# A nanobody against the helix-and-strand face of a ParE toxin

The binder covers a surface formed by the target's N-terminal strand and two helices, where hydrophobic side chains lie among charged ones. The target is the ParE toxin of a parDE type II toxin-antitoxin system from Opitutae, and the binder is a nanobody (VHH).

Target sequence: MRIILRREAEIELIAAAQYYESIRPGLGAAFLNEAENAFGALVQFPAQWRVIQANVRRGLLRRFPYAFYYWEKIPREELEILSISHSKRHPLYWISRHES

Starting nanobody: QVQLVESGGGVVQTGDSLMLSCTVSGHIFNIFEMGWFRQTPRKQREFVAAISRLSGGTIYGNSVKGRFTVSRDNAKNMVYLRMNSLKPEDTAVYFCAVSDAYTAKRGSAERYDYWGQGTQVTVSS

Predicted starting complex, target first:
């Protein structure tokens, strides 16, 4: 099982890390490290988070108020991270990415 | 397509320092981990060091911990290996490698998708 980051999700991840780095040196790196660990955990337990819409699942970071959205790309045995955003952002803001 | 080119190898003396460079080109936006391995003719390929492209988190093989430092320059798409306090046992072909997927098991050669051609490092006694 491979974890692929959609371009829009990578942009969101970097923007969030830049925001946290501006608050305190090193906080952006901590955010990225936690996100990377959360994505890596999906390799072993891809279904650990509930489906929220169609075949897309919503995961949460532990130390940061951020949610990430992912789905399994069959038959490639890949999970794609569609988006990552503040957990209070509208839960379906990413929906057009899934249809494209 | 991702292509890797190593440079900086050569012949040095015991105790010297050397820096290896690796240029990563092609479709690199999904590269998550960049690493170094080394190989002698009759031994298994040995993990040396790796760095996360985004977070900068590092891991090191036990035989090089405290002597070698891996770093990267994301703007130039380069990864580096600074090798201090070199020993004859460090003589090997050094390979740059990258992974385009996250994995739970860092430091395993089977998780790296793209490999360079290698650069020879020879440490004289």
């Amino acid at each position: 099982m491979r974890i692929i980051l959609r371009r829009e999700a990578e942009i969101e991840l970097i923007a969030a890390a830049q925001y946290y780095e501006s608050i305190r040196p090193g906080l952006g790196a901590a955010f990225l490290n936690e996100a990377e660990n959360a994505f890596g955990a999906l390799v072993q337990f891809p279904a650990q988070w509930r489906v929220i819409q169609a075949n897309v699942r919503r995961g949460l970071l532990r130390r940061f108020p951020y949610a990430f959205y992912y789905w399994e790309k069959i038959p490639r045995e890949e999970l794609e991270i569609l988006s990552i955003s503040h957990s209070k952002r509208h839960p379906l803001y990413w929906i057009s990415r899934h249809e494209s | 397509q991702v292509q890797l080119v190593e440079s900086g190898g050569g012949v040095v003396q015991t105790g010297d320092s050397l820096m290896l460079s690796c240029t990563v080109s092609g479709h690199i936006f999904n590269i998550f981990e960049m690493g170094w391995f080394r190989q002698t003719p009759r031994k298994q390929r040995e993990f040396v060091a790796a760095i996360s492209r985004l977070s900068g988190g590092t891991i090191y093989g036990n035989s090089v911990k405290g002597r070698f430092t891996v770093s990267r320059d994301n703007a130039k798409n380069m990864v580096y290996l600074r090798m201090n306090s070199l020993k004859p046992e460090d003589t090997a072909v050094y390979f740059c490698a990258v992974s385009d997927a996250y994995t739970a098991k860092r430091g395993s050669a089977e998780r790296y998708d793209y490999w360079g051609q290698g650069t020879q490092v020879t440490v004289s006694s």

Every structure and binding outcome here is a prediction from a modelled interface, not a measurement. Numbering is sequential along each chain and follows no antibody scheme. Each round makes two mutations in the reference, the best binder so far, so neither can be judged alone.

## The starting contacts of the three loops

Round 1 introduces S55H and D100T, and predicted affinity decreases relative to the reference, at this point the starting nanobody. Ser55 in CDR2 lies against target Leu32 and Asn33 and hydrogen-bonds to Glu36 through both backbone and side chain. Asp100 in CDR3 forms a salt bridge with target Arg2. The variant cannot be placed reliably, but histidine may be too bulky for the serine's site, and threonine has no charge to offer the arginine.

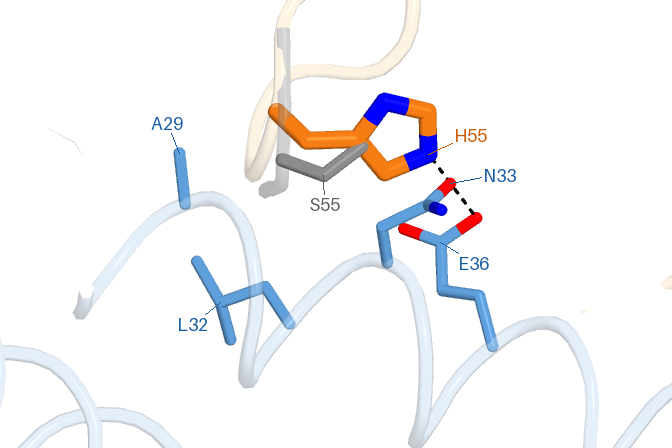
S55H beside target Leu32, Asn33 and Glu36, with the old side chain in gray, the new one in orange and target residues in blue. Throughout, dashed lines are the polar contacts of just the one model drawn; some don't hold up in repeat predictions, and the text doesn't count them.

In round 2, with F32M and Y102E, the modelled interaction is weakened. Binder Phe32 in CDR1 rests on target Leu5, and Tyr102 in CDR3 on target Ile3 and Glu36. Both rings are lost, and no clear binding mode emerges. Methionine lacks a flat packing face, while glutamate would bring negative charge close to Glu36.

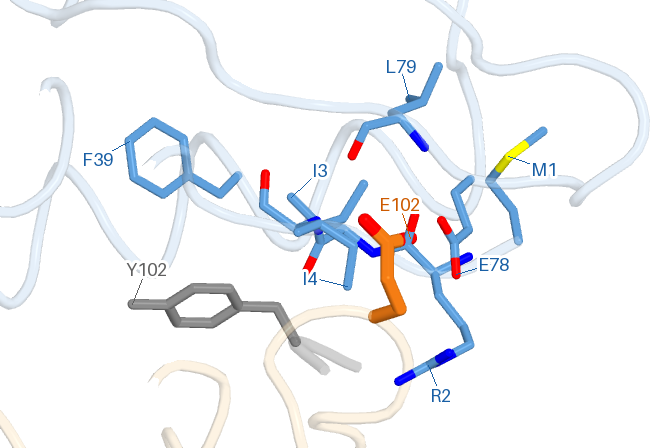
Y102E, overlaid on the earlier pose, near target Arg2, Ile3 and Phe39.

The round 3 pair, L54A and R111S, is expected to weaken the complex. Leu54 in CDR2 meets target Ile14, whereas Arg111 in CDR3 has no lasting contact. The variant's position is uncertain, though alanine is plausibly too short to maintain the leucine's hydrophobic contact.

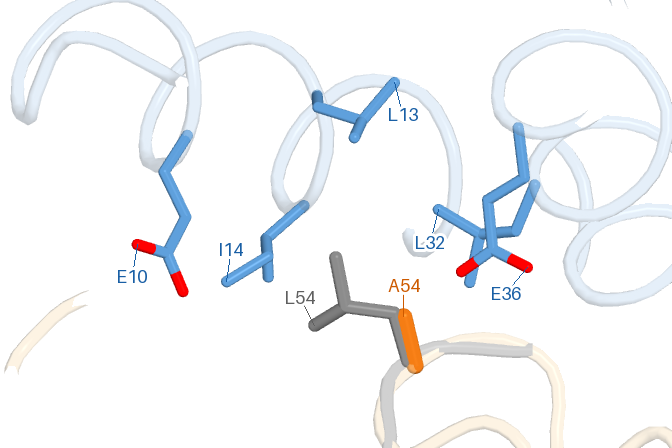
L54A, overlaid on the earlier pose, with target Glu10, Leu13 and Ile14.

## CDR2 and the two helices

In round 4, the binder carrying S52T and R53N shows a predicted loss of affinity. Its altered residues serve one glutamate on each helix: Ser52 hydrogen-bonds to target Glu36, and Arg53 forms a salt bridge with target Glu10. No dependable pose results. Threonine retains a hydroxyl but may crowd it, and asparagine lacks arginine's reach and charge.

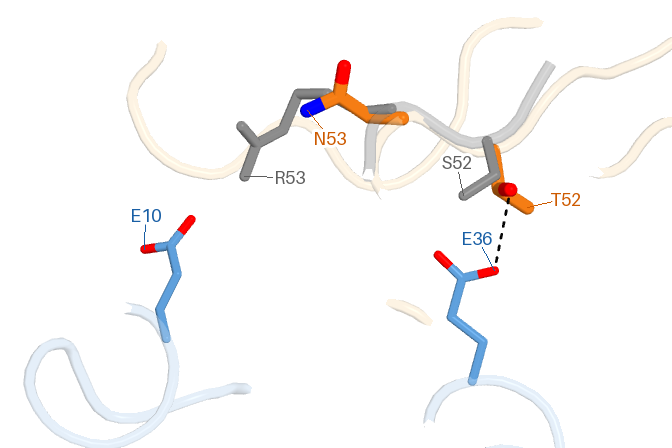
S52T and R53N with target Glu10 and Glu36.

For the S52D and L54N variant of round 5, computed affinity falls. Aspartate replaces the hydroxyl bonded to target Glu36 with a like charge, and asparagine puts a polar amide where leucine touches target Ile14. Repulsion or lost packing could each explain the result, but the variant's own contacts are unresolved.

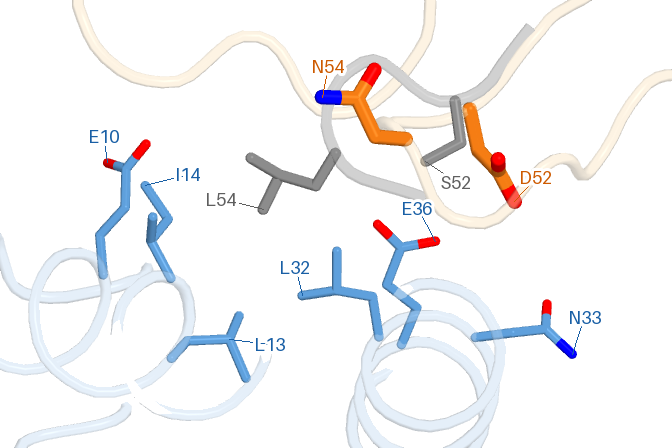
S52D and L54N, overlaid on the earlier pose, near target Leu13, Ile14 and Glu36.

Round 6 introduces S55T and A101V, and predicted affinity decreases. Binder Ser55 sits against the helix bearing target Leu32, Asn33 and Glu36, and Ala101 in CDR3 lies on target Arg2. Both replacements branch close to the backbone, and the model finds no settled complex. One or both sites may have little spare room. None of the mutations so far is carried forward.

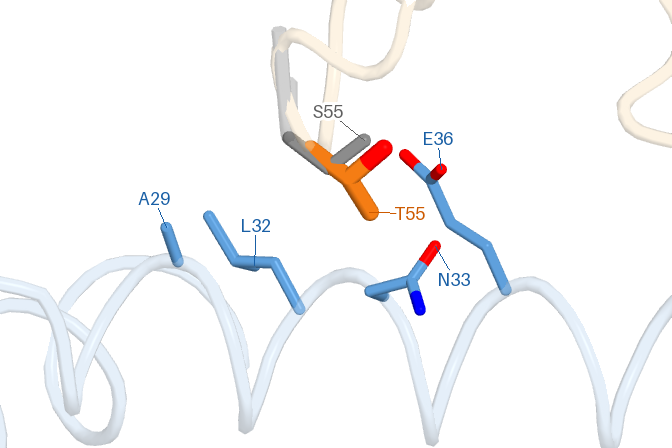
S55T, overlaid on the earlier pose, beside target Leu32, Asn33 and Glu36.

In round 7, with N30G and L54Y, the modelled interaction is greatly strengthened. Asn30 in CDR1 only grazes target Ile4 and Leu5, whereas Gly30 makes a backbone hydrogen bond to target Glu10. In place of the leucine's contact with Ile14, Tyr54 packs against target Leu5, Glu10 and Leu13 and also hydrogen-bonds to Glu10. Tyrosine seems suited to this mixed site, with a ring for the leucines and a hydroxyl for the carboxylate, while glycine may let CDR1 approach more closely.

Elsewhere, binder Phe32 gains contact with target Phe39, Tyr102 with Gly40, and Thr103 with Arg2. This variant, with both mutations, becomes the reference.

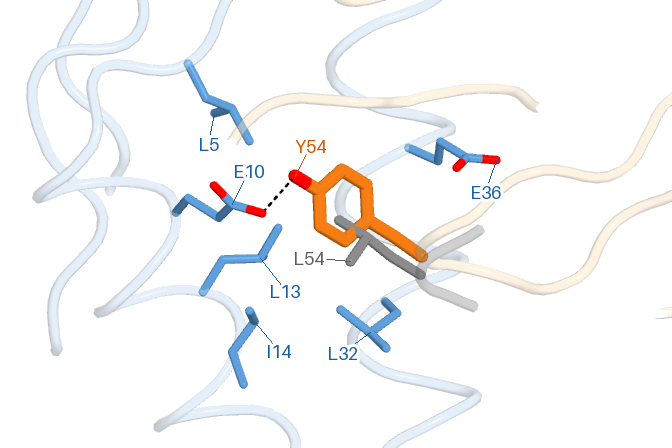
L54Y among target Leu5, Glu10, Leu13 and Ile14.

## The aromatic side chains and their neighbours

The round 8 pair, S52L and Y102F, is expected to weaken the complex severely. In the reference, Tyr102 makes a backbone-to-backbone hydrogen bond with target Ile3 and packs against Ile3, Phe39, Gly40 and Val43. Phenylalanine could in principle keep these contacts, whereas leucine cannot replace the hydrogen bond from Ser52 to target Glu36. That makes S52L the likelier cause, although the variant yields no trustworthy structure to check.

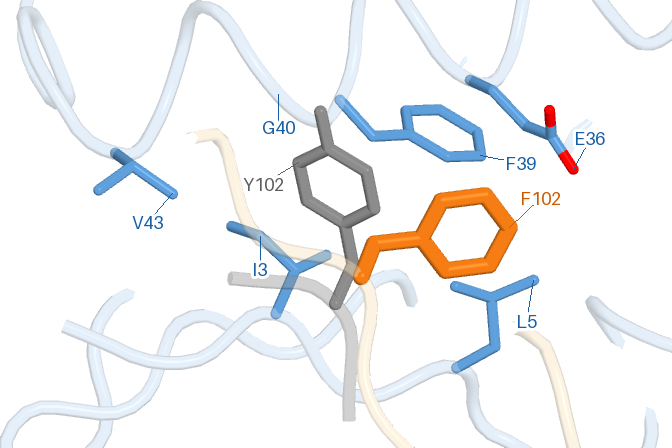
Y102F with target Ile3, Phe39, Gly40 and Val43.

In round 9, the binder carrying Y54F and D113E shows a large predicted loss of affinity. Phenylalanine keeps the ring but lacks the hydroxyl for target Glu10. Asp113 in CDR3 forms a salt bridge with target Arg2 in the reference, and glutamate keeps that charge on a longer arm. The resulting pose is uncertain, which suggests that at least one site needs more than a similar side chain.

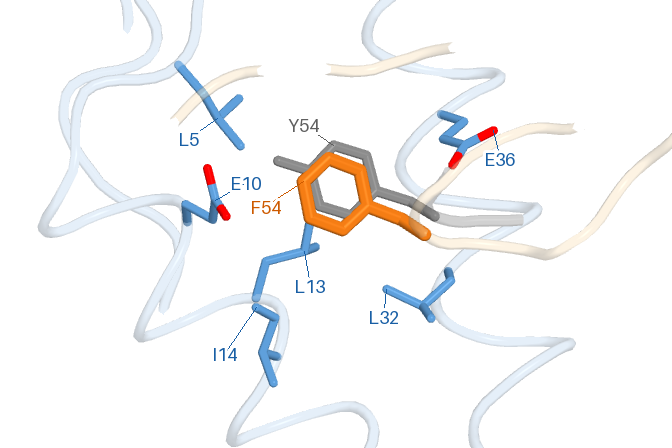
Y54F near target Leu5, Glu10 and Leu13.

For the F32Y and Y54F variant of round 10, computed affinity falls sharply. A hydroxyl is removed beside target Glu10, and another is added to binder Phe32, which lies against the nonpolar target residues Leu5 and Phe39. Burying it there could be costly. No firm placement emerges, and a second large loss involving Y54F supports a role for the Tyr54 hydroxyl without proving it.

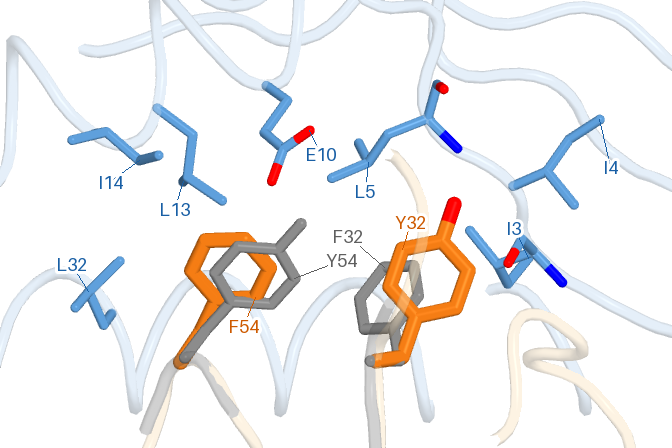
F32Y and Y54F, overlaid on the earlier pose, with target Leu5, Glu10 and Leu13.

Round 11 introduces Y54W and K105D, and predicted affinity decreases steeply. Tryptophan is wider than tyrosine and holds its hydrogen-bond donor elsewhere, so it may fit poorly among target Leu5, Glu10 and Leu13. Lys105 in CDR3 has no persistent target contact, but its charge reversal could still matter. The variant's contacts remain undefined.

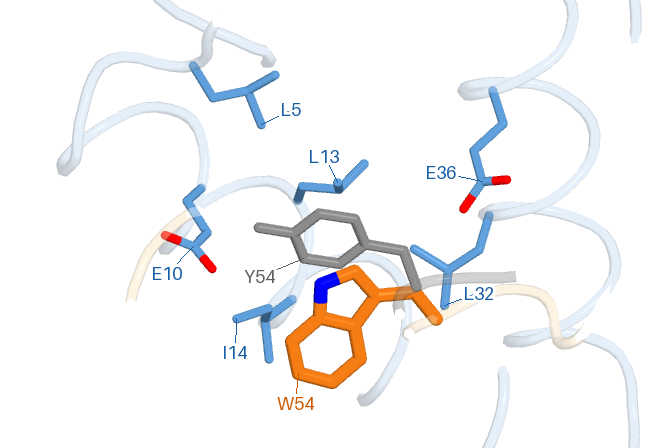
Y54W among target Leu5, Glu10 and Leu13.

In round 12, with G30Q and A104V, the modelled interaction is greatly weakened. Glutamine may disfavor the backbone shape that lets binder Gly30 bond to target Glu10, a reading consistent with the earlier Asn30 lacking that bond. Ala104 in CDR3 only brushes target Val43, and without a credible pose the effect of valine there is unknown.

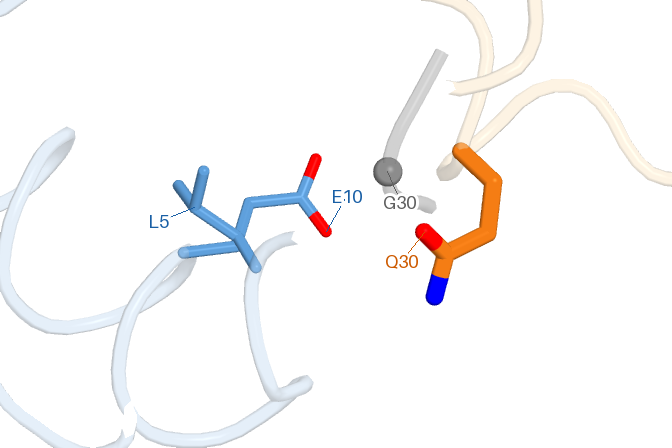
G30Q beside target Leu5 and Glu10.

The round 13 pair, Y54N and D113N, is expected to weaken the complex markedly. Asparagine at binder position 54 can donate a hydrogen bond, but is probably too short to reach target Glu10 and cover Leu5 and Leu13. At position 113 it removes the charge paired with target Arg2. The model does not settle on an arrangement.

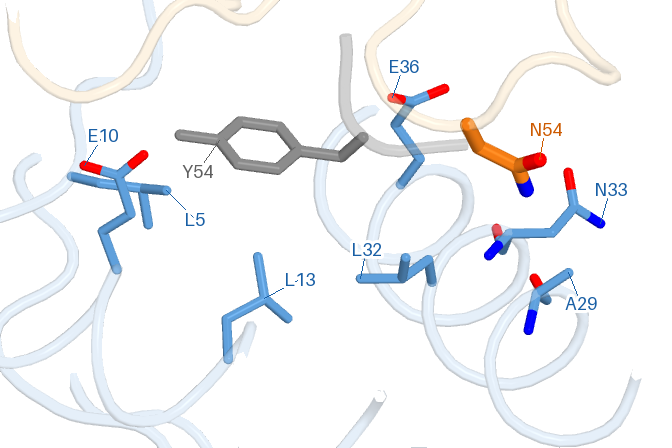
Y54N, overlaid on the earlier pose, with target Leu5, Glu10 and Leu13.

In round 14, the binder carrying F29I and Y54N shows a large predicted loss of affinity. Phe29 in CDR1 lies across target Arg7 and Glu10, where a flat ring may suit the long side chains better than isoleucine does. With Tyr54 also replaced, two rings that touch Glu10 disappear, and the binding mode is again unclear. The round 7 design remains the reference.

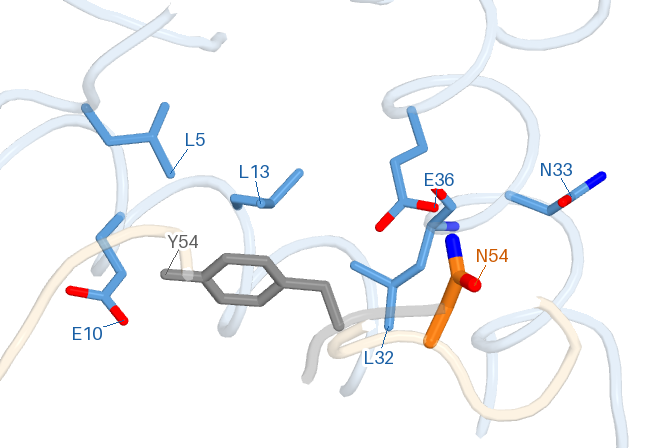
Y54N, overlaid on the earlier pose, near target Leu5, Glu10 and Leu13.

## Along the second helix and the strand

For the E33Y and G57S variant of round 15, computed affinity rises. Binder position 33 in CDR1 has no stable target contact as either glutamate or tyrosine. Position 57 in CDR2 goes from no steady contact to a light touch on target Asn33 and Glu36. Binder Phe32 gains packing against Glu36, while Thr103 loses its contact with target Arg2. These small shifts do not clearly explain the gain, although removing a negative charge may help against a face bearing glutamates. Both mutations enter the reference.

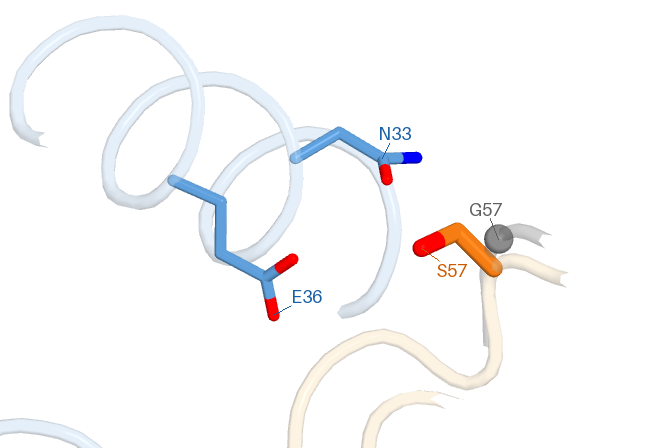
G57S beside target Asn33 and Glu36.

Round 16 introduces A104L and R111S, and predicted affinity increases. Binder Ala104 makes no regular contact in this reference, whereas Leu104 packs against target Val43 and Gln44. Leucine is longer than the valine of round 12, and its reach plausibly extends the interface along the helix. Position 111 stays clear of the target before and after. R111S also appears in the round 3 loss, so its own effect is unsettled. Both mutations are carried forward.

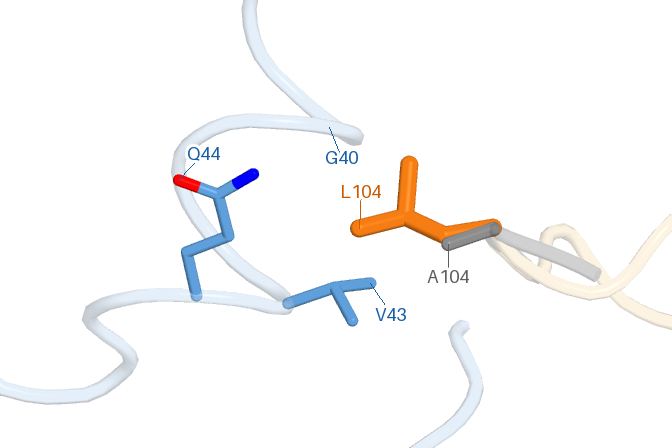
A104L with target Gly40, Val43 and Gln44.

In round 17, with S55P and D100E, the modelled interaction is greatly weakened. Proline has neither a backbone NH nor a hydroxyl, so it cannot reproduce the hydrogen bonds from Ser55 to target Glu36. Glutamate keeps the charge of Asp100 but may misplace it relative to target Arg2. No convincing complex is obtained, and the reference is unchanged.

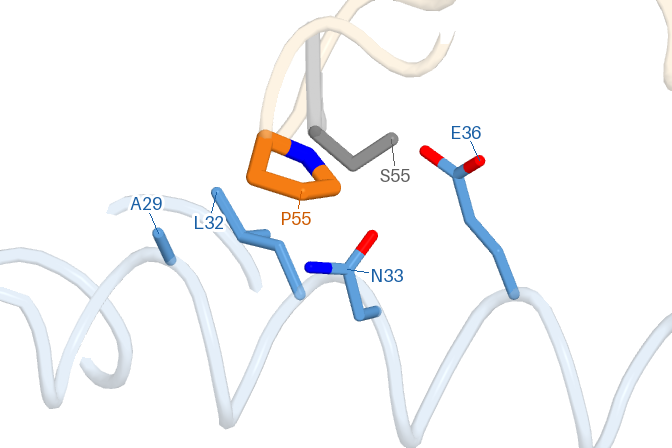
S55P, overlaid on the earlier pose, beside target Leu32, Asn33 and Glu36.

## The whole interface

The best design is that of round 16, carrying N30G, E33Y, L54Y, G57S, A104L and R111S. It is predicted to bind far better than the starting nanobody, and its interface is modelled with confidence.

Final nanobody: QVQLVESGGGVVQTGDSLMLSCTVSGHIFGIFYMGWFRQTPRKQREFVAAISRYSGSTIYGNSVKGRFTVSRDNAKNMVYLRMNSLKPEDTAVYFCAVSDAYTLKRGSAESYDYWGQGTQVTVSS

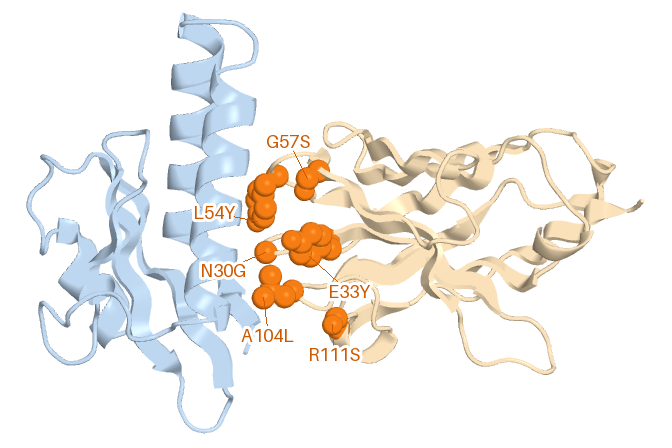
The final complex, with the target in pale blue, the binder in pale orange and side chains that differ from the start as orange spheres.

The predictions favor a binder that engages three charged target residues and covers the nonpolar surface between them. Target Glu10 takes a positive charge from Arg53, packing from Phe29 and a hydrogen bond from Tyr54, whose ring covers target Leu5, Leu13 and Ile14 in the final model. Target Glu36 suits small hydroxyl-bearing residues, Ser52 and Ser55. Target Arg2 pairs with short acidic side chains, Asp100 and Asp113, with the small Ala101 alongside.

Rings at binder positions 32 and 102 cover target Leu5, Ile3 and Phe39, and the Tyr102 backbone bonds to the strand. Glycine is favored at position 30, and a long aliphatic side chain at 104 to reach target Val43 and Gln44.

With the caution that every mutation comes paired, the predictions argue against adding negative charge near target Glu36, enlarging either serine that bonds to it, or lengthening or neutralizing the aspartates at Arg2. They also disfavor replacing the contacting rings, above all Tyr54, even with close chemical relatives.